Nanobody mutations against a bacterial putative restriction endonuclease domain-containing protein

The starting design is a 118-residue nanobody: QVQLQESGGGLVQPGGSLRLSCAASGSGFTFIFMGWYRQVPGKERELVATILNTGLTLFADSARGRFTISRGNAKNTVYLQMNNLKPEDTAVYYCWSIAFGRLLTETWGQGTQVTVSS

Its target is a bacterial putative restriction endonuclease domain-containing protein: MSPLLESPAQTPIRFKLQPVLRLNDDQLFDLCQLNRDLRIERSAEGELLIMSPTGSEAGARNSSLTGQLWFWNRTLGLGRTFDSSAGFVLPDGAMRSPDAAWIRRERWDALSAEQRQKFAPLPPDFVAELRSPSDLIADLKAKMQAYIDNGVTLGWLIDPQTRQVWIYRPNLPPELLQSPLSLSDPLLPGFVLDLGDIFTE

Here is the predicted structure of the unmutated complex.
Amino acid sequence: MSPLLESPAQTPIRFKLQPVLRLNDDQLFDLCQLNRDLRIERSAEGELLIMSPTGSEAGARNSSLTGQLWFWNRTLGLGRTFDSSAGFVLPDGAMRSPDAAWIRRERWDALSAEQRQKFAPLPPDFVAELRSPSDLIADLKAKMQAYIDNGVTLGWLIDPQTRQVWIYRPNLPPELLQSPLSLSDPLLPGFVLDLGDIFTE
Amino acid sequence: QVQLQESGGGLVQPGGSLRLSCAASGSGFTFIFMGWYRQVPGKERELVATILNTGLTLFADSARGRFTISRGNAKNTVYLQMNNLKPEDTAVYYCWSIAFGRLLTETWGQGTQVTVSS
């Protein structure tokens, strides 16, 4: 028996609000706060990107990613870690919520209290994106390059479906790792992300 | 399923007014955006006005100052009050919504003709 599949969770629905309409950062924040069940981003062009929540399996992988990053950072205290509930306003005007992020302590501490309570107006030093089954790899690759172009120093695109990781660094082409067991980088001294639970089927 | 039904279109003289109504059917949905687009033959649909569930209203430049948008008491009806109509406002007006229930859903009405002519 083939059960009726629910309509697939959609890739982002894009709304072109430019040049006709604009939400400023506070208006966008209010929209996100009222609609906490949705993931909402803004492109550099001002388009709203509205996405359905992630599935339970993707949520479990996100929990492993952010939990490992948080635990590492607690030990040395070199920065601040974030999960997908945080939003960042990038220099090109986009607002993005990466699955995981890290910001050096001195950069985070330089923000005002108001800036820390809403969207943080800076690129993280590190971002990671976990591909869900509904994500198009090409869209995620473009997003990762945009992070780098906006001042992010290190990006990991982790694809559990193919067990691939793409590493993004400024002024370098993306590096592909096939089925790695772990990830590390000097930007995150002493951090070793164990991919075992993330690549679990 | 969300369905949208427009009413209130018609023929009006320049400087006149019309009030468009849109009733949304469907239970268990949160309507994030409700609003109006319009389309002149041969052109793409363009946003005229929208109201967000935050209460924020947004207008295209051509509509600002002349049009207002509101929701009814039950929040499933949206109204577009169009004042000081001009011939360039002639178009088919479509109700539009983005709603979230089990799925994120974009819905369009079937359209209502507005004609402004002397």

Residues are numbered sequentially along each chain, without an antibody numbering scheme. All structures and outcomes are computed, and none is confirmed by experiment.

In CDR1, binder I32 rests against target N35 and L38, and binder F33 against target L48 and I50. CDR2 spans target L21, Q27, D30, L31 and L34, with binder N53 hydrogen-bonded to target N35. The binder's framework L47 also meets target L21. In CDR3, binder W96, I98, F100 and L104 together cover target I13, F15, D37, L38, I50, M51 and P53. Each candidate is made from, and compared with, the best design so far, called the incumbent. Mutations always refer to the binder.

1. Problem: Before L104Y goes on the order sheet, is it expected to hurt binding? Solution: Yes, predicted binding suffers badly. Binder L104 sits among target I13, L38, I50 and M51, and with tyrosine the nanobody cannot be placed reliably. This hydrophobic cluster probably accommodates a larger, hydroxyl-bearing ring poorly. The starting design remains the incumbent.

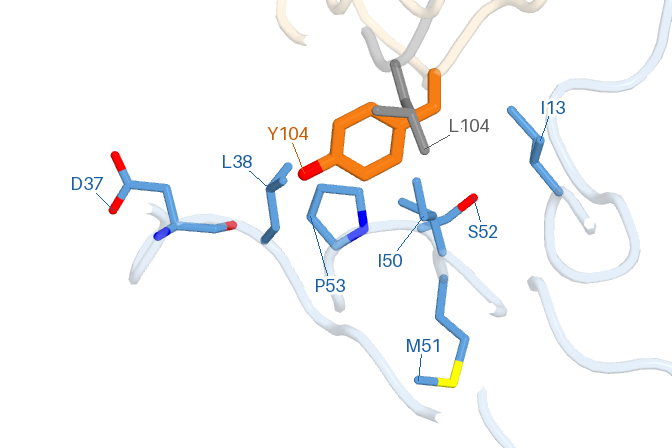
L104Y is shown with the old side chain gray, the new one orange, and target residues including I13, L38, I50 and M51 blue. These views use one predicted model apiece and draw its polar contacts as dashes; the text goes by what most predictions agree on, which may be fewer bonds.

2. Problem: Predict the consequence of L52T/N53S/L58N for target engagement. Solution: Probably much weaker engagement. Binder L52 and L58 originally touch target L31 and L21, while binder N53 hydrogen-bonds to target N35. The candidate has no dependable placement. Losing nonpolar surface and shortening a hydrogen-bonding side chain may both contribute, and all three mutations are dropped.

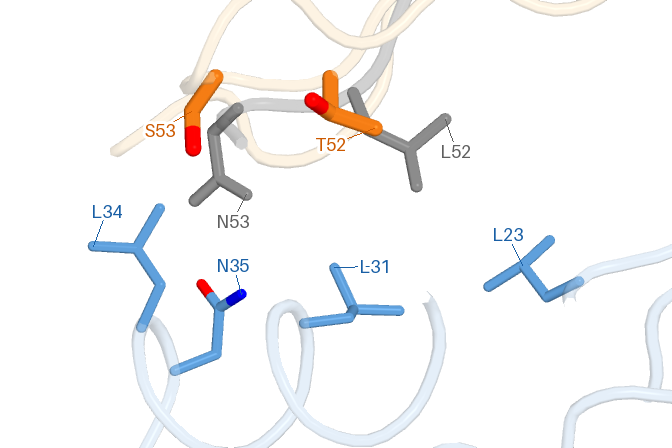
N53S and L52T are overlaid on the incumbent's pose, beside target L23, L31, L34 and N35.

3. Problem: Does T57A weaken or strengthen the modelled association with the target? Solution: It is predicted to strengthen it. Neither threonine nor alanine here keeps steady contact with the target, but neighboring binder L58 now reaches target L23. The benefit may be indirect, through a small adjustment of CDR2. The T57A design becomes the incumbent.

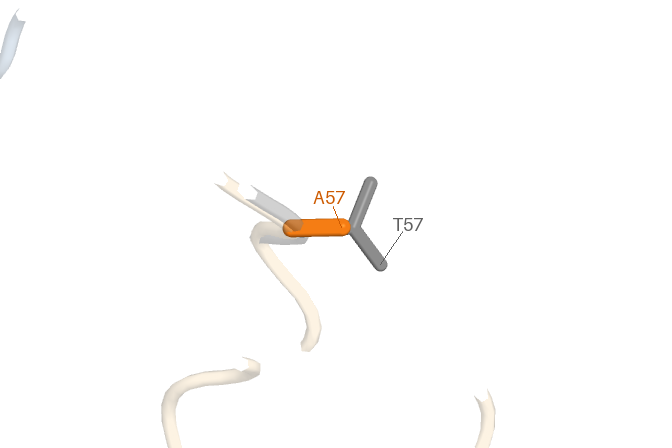
T57A is shown with no target residue close enough to draw.

4. Problem: If I32R were made, would you expect a stronger or weaker binder? Solution: Much weaker, by prediction. Binder I32 lies against target N35 and L38, and the arginine candidate finds no convincing arrangement on the target. In this incumbent, the nonpolar contact may be hard to spare, though there are no new contacts from which to judge. The incumbent stands.

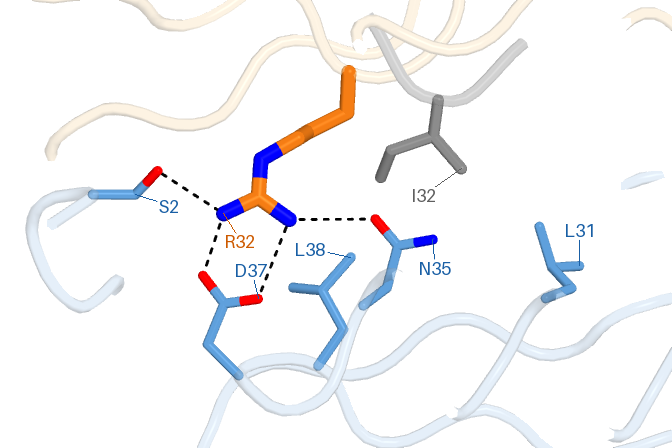
I32R is shown with target S2, L31, N35, D37 and L38.

5. Problem: Before ordering L52E/L56R/I98D, should we expect it to hurt binding? Solution: Yes, computed binding suffers severely. Binder L52 meets target L31, binder L56 meets target Q27, and binder I98 lies against target I13, F15 and I50. With all three charged, no trustworthy complex emerges. Burying carboxylates against hydrophobic surface is a plausible cost, although no mutation is isolated. None is kept.

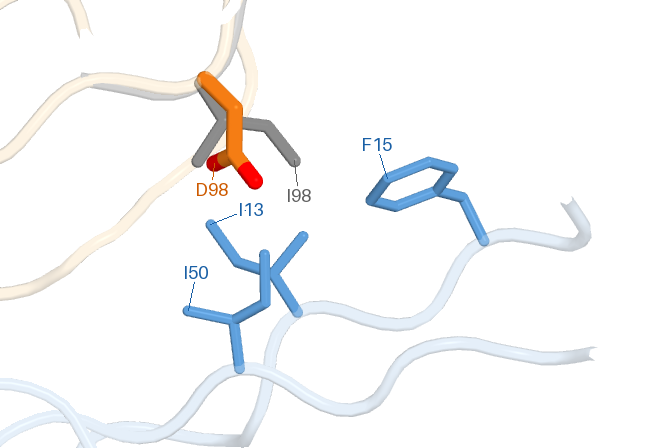
I98D is overlaid on the incumbent's pose, beside target I13, F15 and I50.

6. Problem: Predict what W96M does to target engagement. Solution: It probably weakens it. Methionine still touches target F15, as tryptophan does, but binder T54 loses contact with target D30. A flexible thioether may cover the phenylalanine ring less well than a broad, rigid indole. Binder W96 stays.

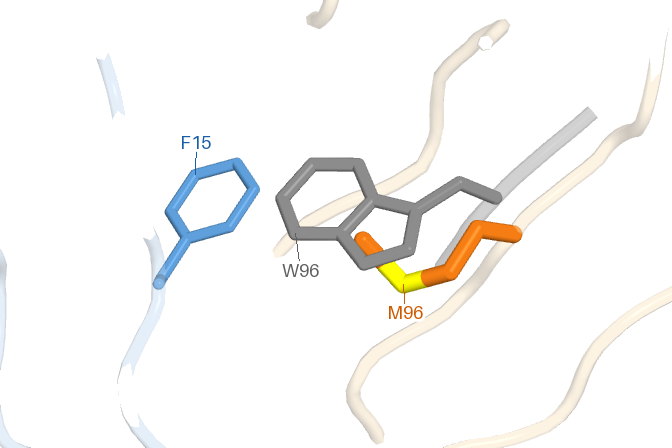
W96M is shown beside target F15.

7. Problem: Does I32L/L56I/F100L weaken or strengthen the predicted association? Solution: It weakens the predicted association greatly. Binder L32 keeps its predecessor's partners and adds target I50, while binder I56 still meets target Q27. However, binder L100 retains only target L38, giving up D37 and P53, and binder I98 loses target I50. Shape apparently matters even among hydrophobic residues, though the blame cannot be apportioned. The candidate is set aside.

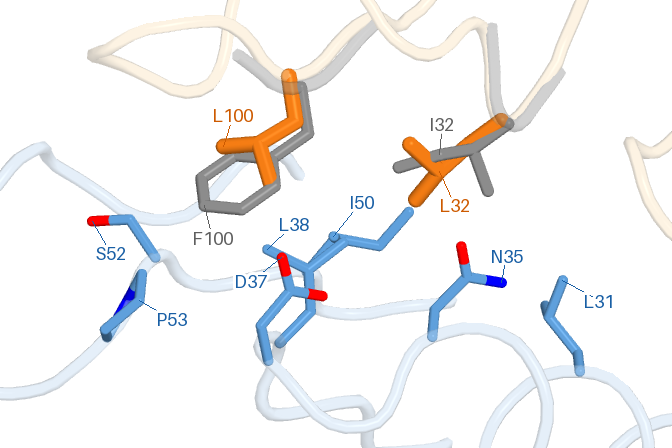
I32L and F100L are shown with target residues including N35, D37, L38, I50 and P53.

8. Problem: With L52F, would you predict a stronger or weaker binder? Solution: A weaker one is predicted. Phenylalanine keeps the contact with target L31 and adds target L48, but binder I98 separates from target I50. The larger ring may gain its extra reach by disturbing the fit elsewhere. Binder L52 is retained.

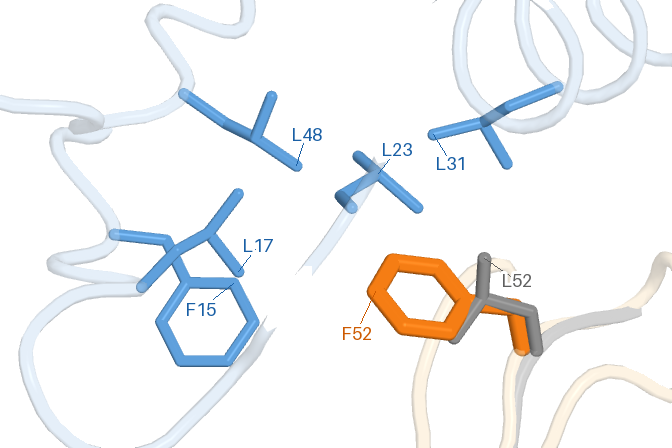
L52F is shown with target F15, L17, L23, L31 and L48.

9. Problem: Before T54N/F100V/L104V is ordered, is it likely to hurt binding? Solution: Yes, modelled binding falls sharply. Binder T54 touches target D30, L31 and L34, whereas asparagine only grazes L34. Binder V100 loses target D37. Binder V104 loses target L38 and M51, and a backbone hydrogen bond to target Q10 gives way to one with target S52. Poorer packing at several sites probably adds up, and the incumbent holds.

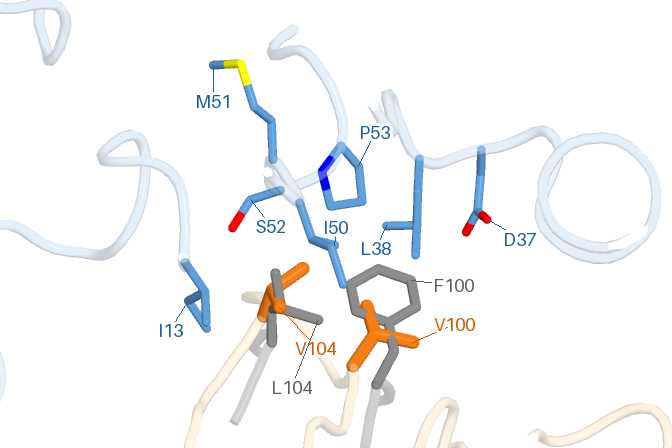
L104V and F100V are shown with target I13, D37, L38, I50, M51, S52 and P53.

10. Problem: Predict the effect of T54H on target engagement. Solution: Probably far weaker engagement. Histidine keeps only target L34 from the helical patch of D30, L31 and L34 that threonine contacts. This single mutation suggests that a compact, branched side chain fits against the helix better than an imidazole ring. Binder T54 stays.

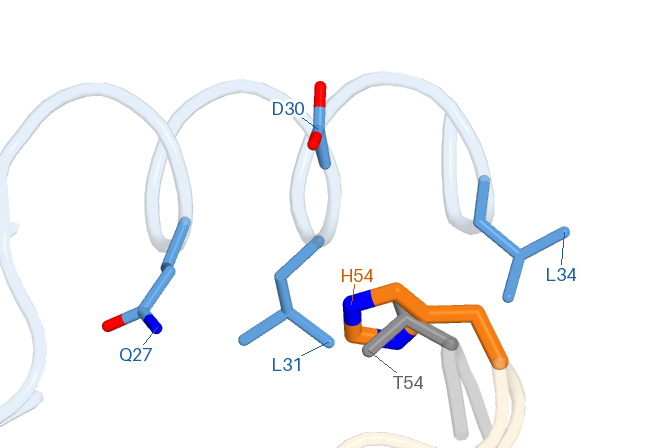
T54H is shown with target Q27, D30, L31 and L34.

11. Problem: Should A57T/L58F/F100V be expected to weaken or strengthen association? Solution: It greatly weakens the computed association. The restored binder T57 has no steady target partner, and binder F58 adds target R22 to L21 and L23. Binder V100 gives up target D37 and P53, while binder F33, T54 and I98 lose target L31, D30 and I50, respectively. Undoing T57A may contribute, as may either change in size. The incumbent is unchanged.

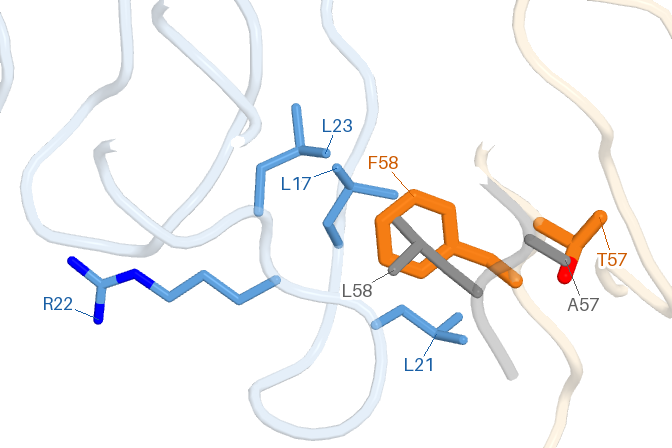
L58F and A57T are shown with target L17, L21, R22 and L23.

12. Problem: If I98R were made, would the predicted binder be stronger or weaker? Solution: Far weaker, in the prediction. Binder I98 faces target I13, F15 and I50, all hydrophobic strand residues. With arginine, the nanobody's position becomes uncertain, probably because this patch offers a long, charged side chain no compensation for shedding water. The mutation is discarded.

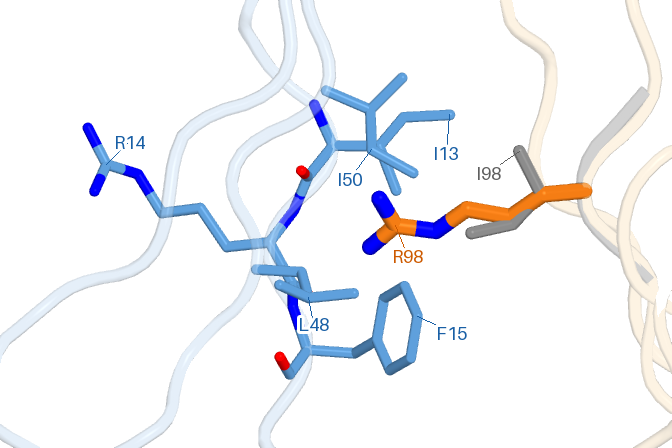
I98R is overlaid on the incumbent's pose, beside target I13, R14, F15, L48 and I50.

13. Problem: Before L58G goes on the order sheet, is it expected to hurt binding? Solution: No, it is actually predicted to help. Leucine rests on target L21 and L23, while glycine only brushes target V20 and L21. Yet binder F33 and L47 gain target L17, and binder T50 gains target L21, although binder T54 and I98 lose target D30 and I50, respectively. Removing the side chain may let the surrounding surface settle closer. The incumbent now carries T57A/L58G.

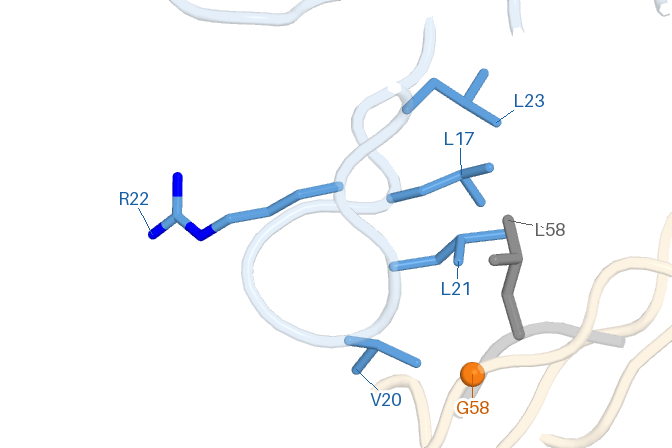
L58G is shown with target L17, V20, L21, R22 and L23.

14. Problem: Predict the consequence of F59W for target engagement. Solution: Probably little or no change. With either residue, the binder's backbone hydrogen-bonds to the backbone of target V20. That bond uses no side-chain atoms, which may explain why the larger ring makes so little difference. The mutation is not carried forward.

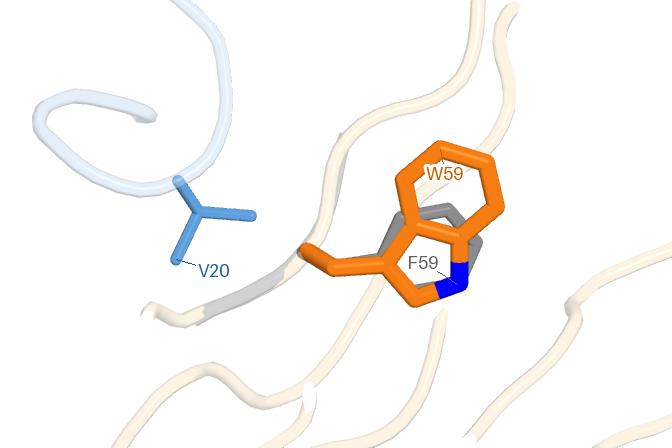
F59W is shown beside target V20.

15. Problem: Does E106D weaken or strengthen the modelled association? Solution: Neither, as predicted association stays about the same. Both acidic side chains touch target I13, and binder I98 regains target I50 without evident benefit. Shortening the side chain while keeping its charge seems tolerated. The incumbent keeps E106.

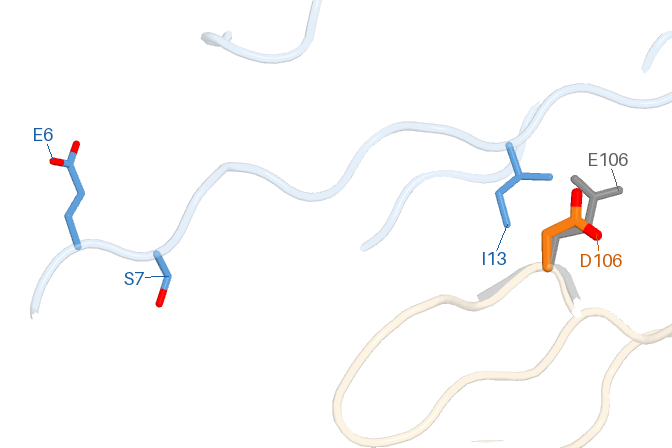
E106D is shown with target E6, S7 and I13.

16. Problem: If L104V were made alone, would you expect a stronger or weaker binder? Solution: Weaker, as computed. Valine keeps target I13 and I50 and gains a backbone hydrogen bond to target S52, but no longer reaches target L38 or M51. Binder L47 also loses target L17. Together with L104Y, this suggests a site sized for leucine, which stays.

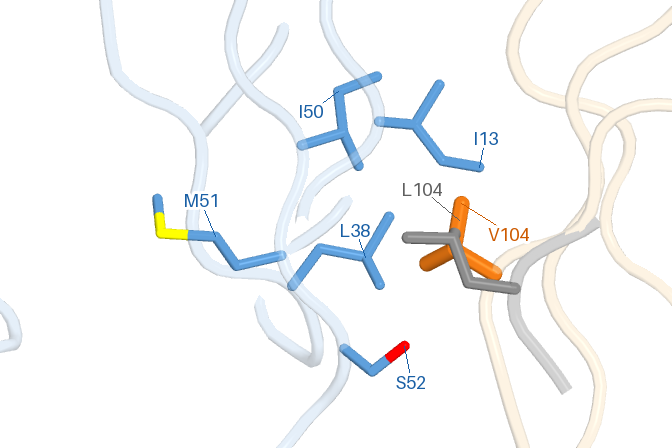
L104V is shown with target I13, L38, I50, M51 and S52.

17. Problem: Before ordering I32R/L56N/F59I, should we expect it to hurt binding? Solution: No, predicted binding improves, and this candidate becomes the incumbent. Binder R32 trades isoleucine's packing against target N35 and L38 for a hydrogen bond to target N35 and a salt bridge with target D37. Binder N56 keeps target L21 and exchanges Q27 for L23, while binder I59 preserves the backbone bond to target V20. Binder L47 and T50 gain target F15 as binder F33 loses target F15, L17 and L48. I32R alone fares very poorly in candidate 4, so its charge pairing may depend on L58G, L56N or F59I. No single mutation can take the credit.

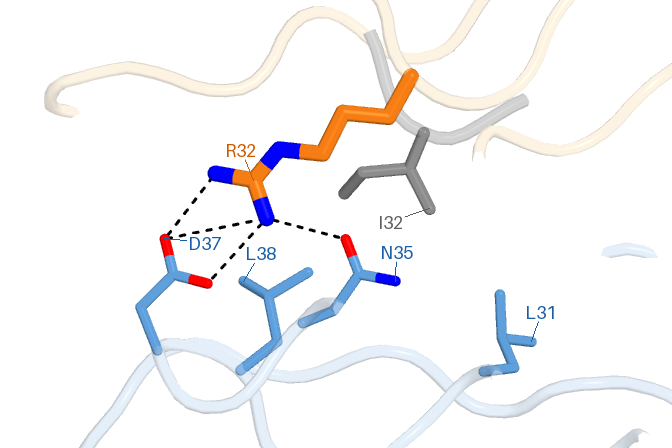
I32R is shown with target L31, N35, D37 and L38.

The best design overall carries I32R/L56N/T57A/L58G/F59I and is predicted to bind far better than the start, with a confidently modelled interface. Its sequence is: QVQLQESGGGLVQPGGSLRLSCAASGSGFTFRFMGWYRQVPGKERELVATILNTGNAGIADSARGRFTISRGNAKNTVYLQMNNLKPEDTAVYYCWSIAFGRLLTETWGQGTQVTVSS

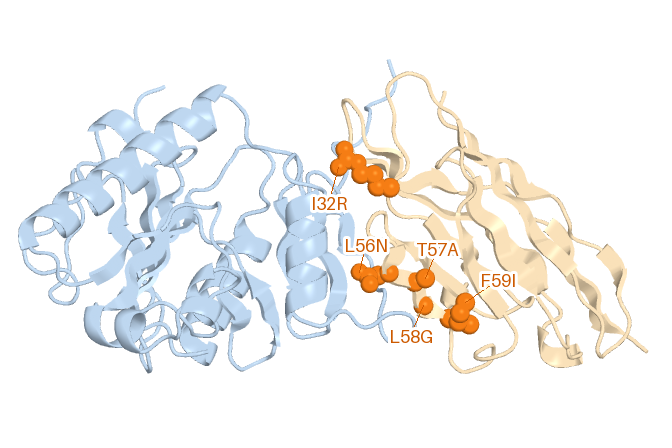
The final complex is shown with the target pale blue, the binder pale orange, and side chains that differ from the start as orange spheres.

The predictions favor a binder that covers this target's hydrophobic surface with closely fitted side chains. In CDR3, that means tryptophan at 96 against target F15, isoleucine at 98 against target I13, and leucine at 104 among target I13, L38, I50 and M51. Binder F100, beside target L38, also seems worth keeping, though its replacements appear only in combinations. Against the target helix bearing L31 and L34, the favored binder residues are aliphatic L52 and compact T54, with binder N53 supplying a hydrogen bond to target N35. Binder F33, L47 and T50 extend the packing but are never varied.

The predictions also favor small residues at binder 57 and 58, next to a backbone bond from binder 59 to target V20 that persists with each hydrophobic side chain tried. Binder R32 can pair with target D37, but is favored only in the company of the other final mutations. The changes to avoid are charge in the hydrophobic center, especially at binder 98, bulky rings at binder 52, 54 or 104, and smaller side chains at binder 96 or 104.